Substitutions in a nanobody against a Mycoplasmoidaceae S4 domain protein

The target is an RNA-binding S4 domain-containing protein from Mycoplasmoidaceae.

Target sequence: MNNSNQKNTVIVKIKSDYIELGKFLKFINVISTGGLSKPFLLENKVLVNNSLEQRRGRKLYDGDVINIKGKTYLLNNH

Starting nanobody, numbered sequentially along the chain: QVQLQESGGGLVQAGGSLRLSCAASGSISSNAQMGWYRQAPGKQREFVAISLVDLKIYAGSVKGRFTISRDNAKNTVYLQMNSLEPEDTAVYYCNVAQGPTRYWGQGTQVTVSA

All structures and outcomes here are computed predictions, and none has been confirmed by experiment.

1. L55->V is predicted to be harmful relative to the starting design. The binder's L55, in CDR2, rests against N5 in a helical stretch of the target. Valine is shorter and branches closer to the backbone, so it may not reach as well. The candidate has no reliable modelled pose in which to check this.

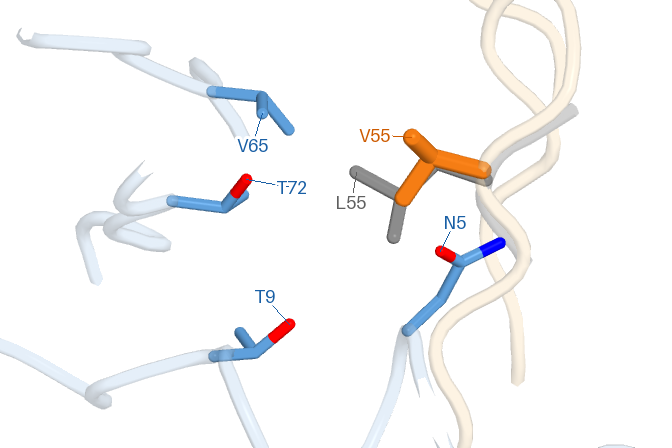
L55->V near target N5, T9, V65 and T72, with the old side chain gray, the new one orange and target residues blue. Throughout, dashed lines are the polar contacts of just the one model drawn; the discussion ignores those that don't recur across predictions.

2. L55->I also underperforms in silico, and its placement on the target is uncertain. Isoleucine matches leucine in size and hydrophobicity but branches differently, which suggests that shape matters beside target N5. The starting sequence remains the working design.

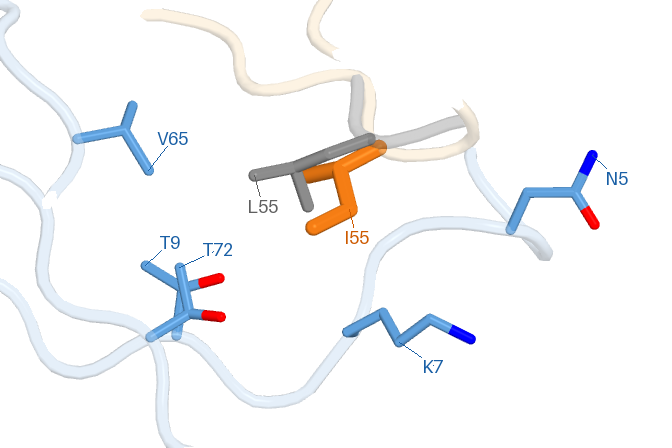
L55->I with target N5, K7, T9, V65 and T72.

3. The calculation disfavors V53->Q/L55->E. These CDR2 residues lie against target N50 and N5, respectively, and the candidate replaces both nonpolar side chains with polar ones. Burying an amide or a charge is costly without a suitable partner, but no dependable pose emerges, and neither substitution can be blamed individually.

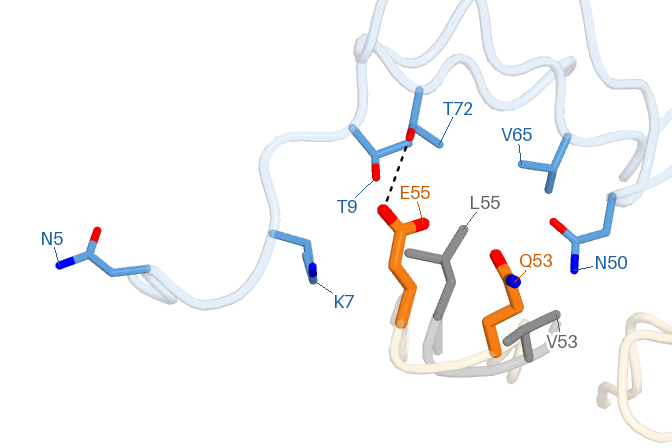
V53->Q/L55->E with target N5, N50 and nearby residues.

4. L55->F is predicted to bind more weakly than the working design. A broad, rigid ring replaces the leucine next to target N5, and the model cannot settle on a binding arrangement. Extra hydrophobic surface is evidently not enough here, so leucine stays.

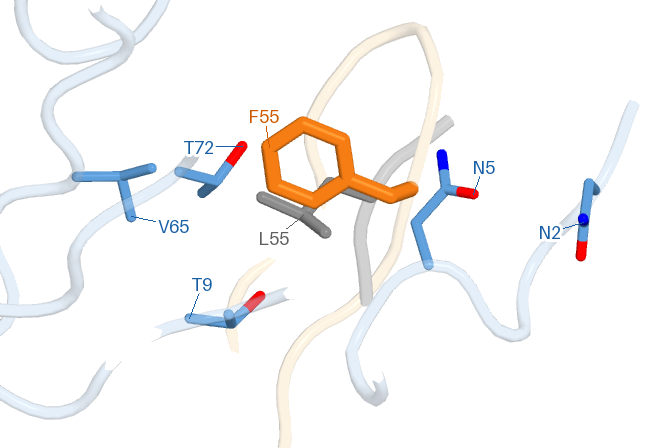
L55->F with target N2, N5, T9, V65 and T72.

5. Q33->K/I50->L outperforms the working design in silico by a wide margin. In CDR1, the binder's Q33 lies against target N49 and hydrogen-bonds to both N49 and the G63 backbone. Lysine gives up the bond to N49, retains the other contacts and adds a salt bridge to target D64. In CDR2, I50 only grazes target G63, V65 and L74, whereas leucine settles against V65. Elsewhere, binder R102 gains contact with target Y61, and binder K56 leaves target N3. Charge pairing and closer nonpolar packing could both contribute, and their shares cannot be separated. Both substitutions enter the working design.

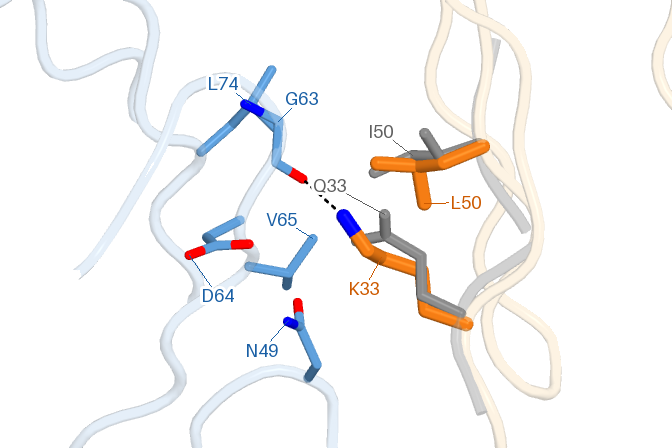
Q33->K/I50->L with target N49, G63, D64, V65 and L74.

6. I57->L is predicted to be advantageous and is carried forward. This CDR2 position touches target Q6, T9 and L74 both before and after, so the contacts alone do not explain the gain. Leucine may simply fit the same surface more comfortably.

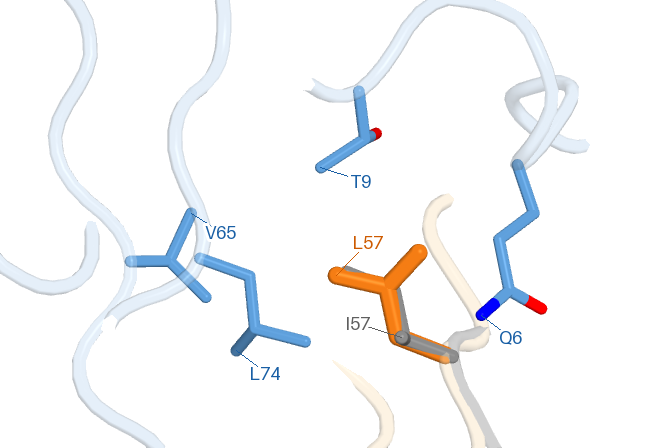
I57->L with target Q6, T9, V65 and L74.

7. R102->Y is predicted to bind more tightly. The binder's R102, in CDR3, forms a salt bridge with target D64 and leans on Y61, but it also sits near the positive charge of target R58. Tyrosine hydrogen-bonds to both R58 and D64 while lying against Y61 and D64. A likely reading is that a neutral side chain that can donate and accept hydrogen bonds suits this patch of mixed charge, turning a repulsive neighbor into a partner. Y102 joins the working design.

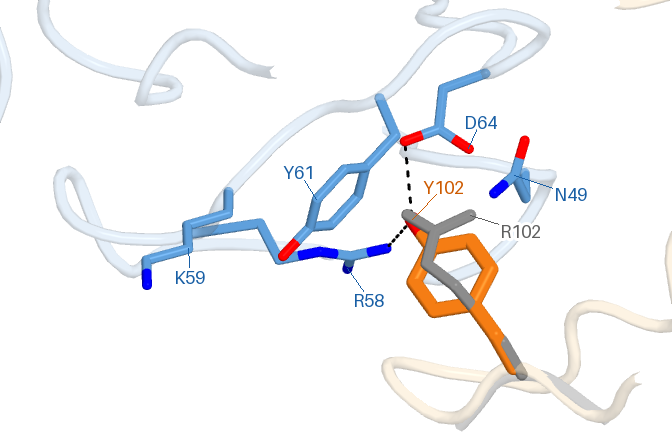
R102->Y with target N49, R58, K59, Y61 and D64.

8. A97->I/P100->G is predicted to be very damaging. Both positions are in CDR3. Isoleucine meets target N49, as alanine does, while glycine trades proline's faint contact with target R55 and R58 for an equally faint one with S51. Binder Y102 also loses its contact with target Y61. Added bulk at 97 or a looser backbone at 100 might disturb the loop, and the pair is set aside.

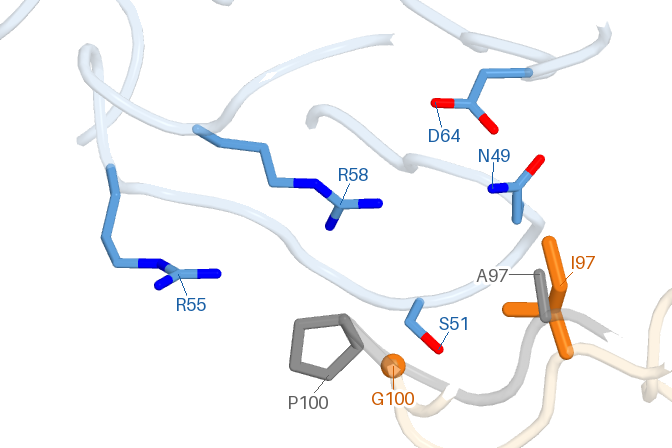
A97->I/P100->G with target N49, S51, R55, R58 and D64.

9. K33->T/K56->Y is strongly disfavored by the calculation and yields no trustworthy pose. In the working design, binder K33 lies along target N49 and bonds to the G63 backbone, while K56 in CDR2 only brushes target Q6. Threonine is probably too short to take over from K33, although the bulky tyrosine could also be responsible.

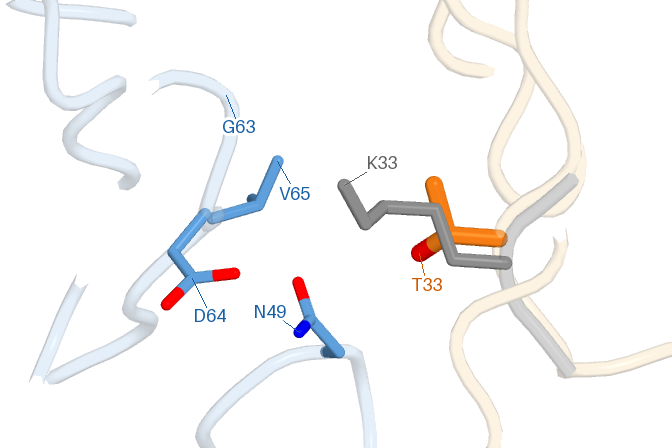
K33->T with target N49, G63, D64 and V65.

10. L52->F/G99->D underperforms badly in silico. The binder's L52, in CDR2, nestles among target N49, N50 and V65, and G99, in CDR3, sits just within reach of target S51 and R58. The ring may crowd the first site, and aspartate may fit the second poorly despite the nearby positive charge. With no credible pose, both explanations remain conjecture.

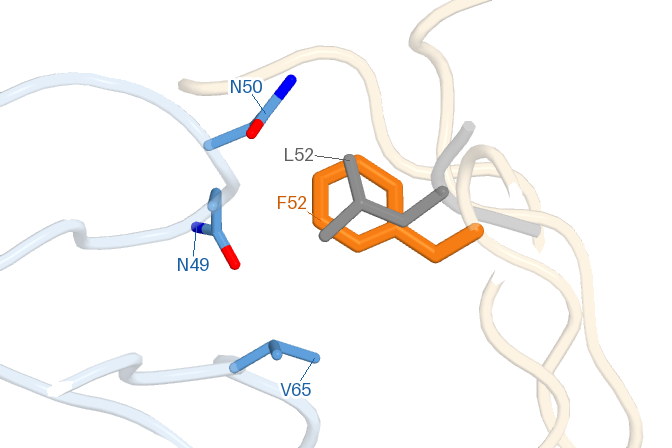
L52->F with target N49, N50 and V65.

11. G99->L is predicted to bind much more weakly. Leucine makes real contact with target S51, which glycine only skims, and binder K33 regains a salt bridge to target D64 that is absent from the current working design. These gains do not explain the outcome. The CDR3 loop may depend on glycine's small size or backbone freedom.

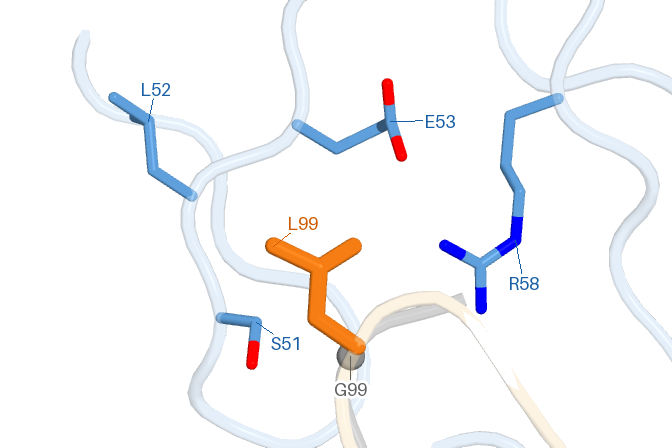
G99->L with target S51, L52, E53 and R58.

12. L55->F/L57->M is predicted to be harmful. This time phenylalanine has a defined position, against the target's strand residues V65 and T72 instead of N5. Methionine keeps target T9 and L74 but loses Q6. Both CDR2 side chains thus let go of the target's helical stretch, and the new packing apparently does not compensate. Both leucines stay.

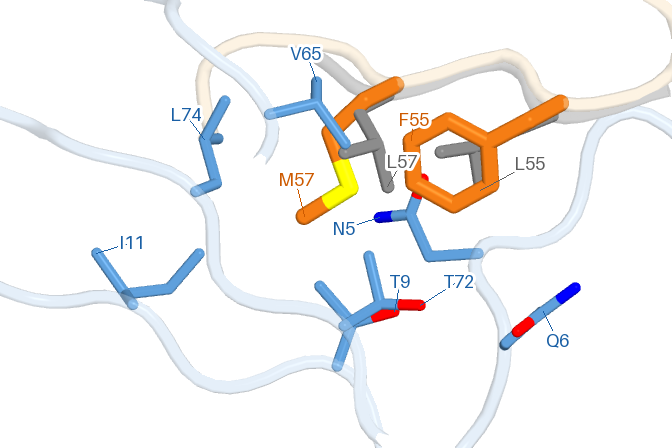
L55->F/L57->M with target N5, Q6, T9, V65, T72 and L74.

13. The calculation strongly disfavors A97->L. Leucine still touches target N49, but contacts shift around it. Binder K33 gains bonds to target N49 and D64, and binder Y58 gains a backbone hydrogen bond to target Q6. Meanwhile, binder Y37 loses its packing against target D62, and Y102 loses both its bond to target R58 and its contact with Y61. As with the isoleucine in candidate 8, a larger residue at 97 seems to unseat Y102, and here one substitution is enough.

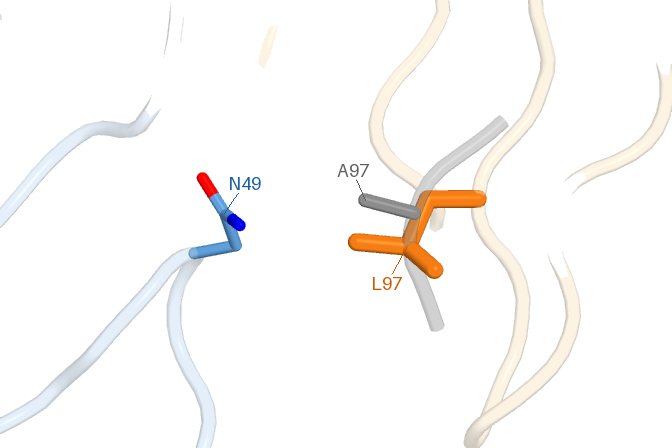
A97->L beside target N49.

14. A97->Q/Y102->F is predicted to be highly damaging, and the complex cannot be modelled with confidence. Glutamine again enlarges the binder residue facing target N49. Phenylalanine keeps the ring at 102 but lacks the hydroxyl for hydrogen bonding to target R58 and D64. Since enlarging 97 can be costly alone, this candidate does not establish the hydroxyl's worth.

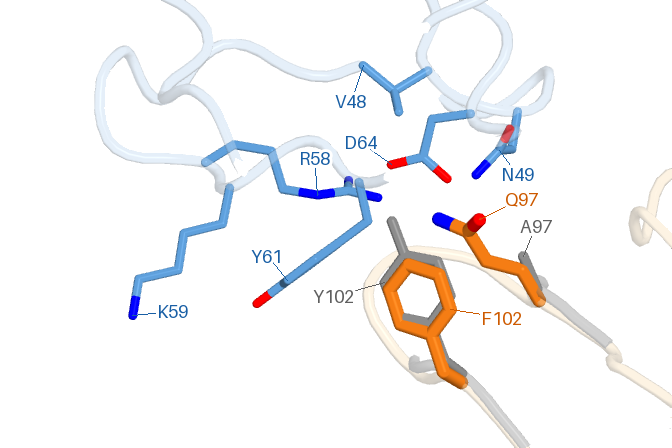
A97->Q/Y102->F laid onto the earlier design's pose, with target N49, R58, Y61 and D64.

15. G99->S underperforms in silico, though less severely than leucine. Serine forms a hydrogen bond to target R58, which glycine hardly touches. That even a small side chain with a polar partner falls short supports the idea that the loop prefers glycine here.

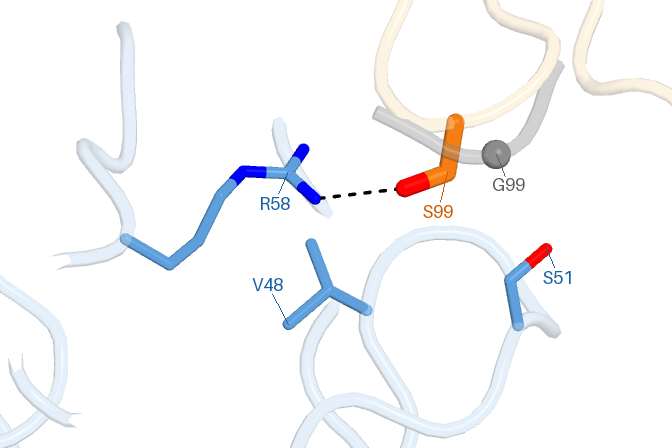
G99->S with target V48, S51 and R58.

16. G99->R is predicted to bind far more weakly, and no convincing pose is found. It places a long, positive side chain where glycine lies near target S51 and R58. Repulsion from R58 may add to the cost, but neutral replacements also lose, so the common problem is more likely the loss of glycine itself.

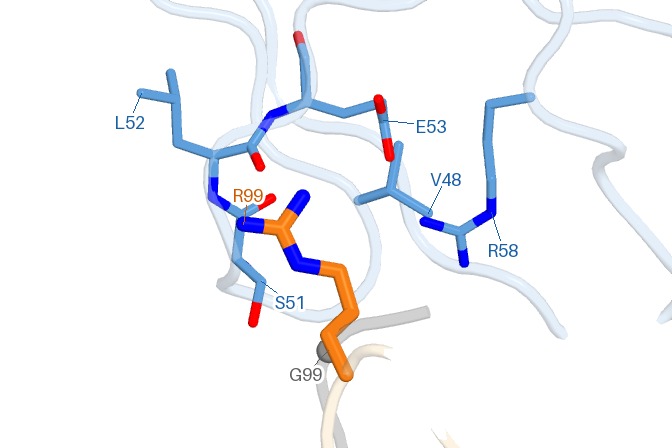
G99->R laid onto the earlier design's pose, with target S51, R58 and nearby residues.

17. L55->F/L57->T is disfavored by the calculation. Phenylalanine leaves target N5 for Q6 and V65. The smaller threonine holds on to target L74 but loses Q6 and T9. Binder K33 recovers its salt bridge with target D64, which apparently cannot offset the altered CDR2 packing. The working design is unchanged.

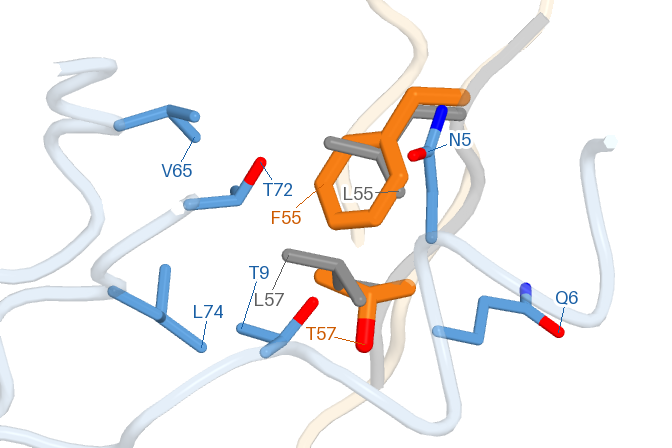
L55->F/L57->T with target N5, Q6, T9, V65, T72 and L74.

The best design overall is candidate 7, which carries Q33->K/I50->L/I57->L/R102->Y. It far outperforms the starting nanobody in silico, and its interface is predicted with confidence.

Final sequence: QVQLQESGGGLVQAGGSLRLSCAASGSISSNAKMGWYRQAPGKQREFVALSLVDLKLYAGSVKGRFTISRDNAKNTVYLQMNSLEPEDTAVYYCNVAQGPTYYWGQGTQVTVSA

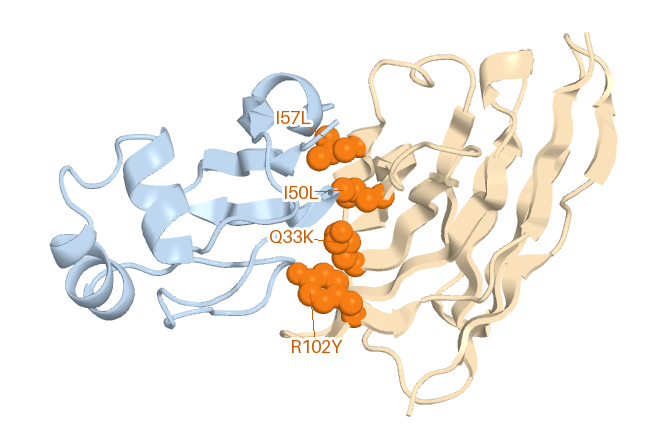
The final complex, with the target pale blue, the binder pale orange and side chains that differ from the start as orange spheres.

Against this target, the predictions favor leucines in CDR2: L50 against target V65, L52 among N49, N50 and V65, L55 beside N5, and L57 across Q6, T9 and L74. Shape appears to matter as much as hydrophobicity, since leucine beats isoleucine at both 55 and 57.

They also favor a long hydrogen-bond donor at binder position 33, where lysine reaches past target N49 to the G63 backbone, although its benefit is seen only together with L50. At 102, they prefer a neutral, hydrogen-bonding aromatic that links target R58 and D64 and rests on Y61. The framework completes the modelled interface, with Y37 and F47 at target D62 and G63, and E46 at target H78, though these positions are untested.

The predictions argue against enlarging the binder's A97, replacing G99 or L55, and placing a positive charge near target R58. An added hydrogen bond or salt bridge is no guarantee of progress: they favor it when the loops and their existing packing remain intact.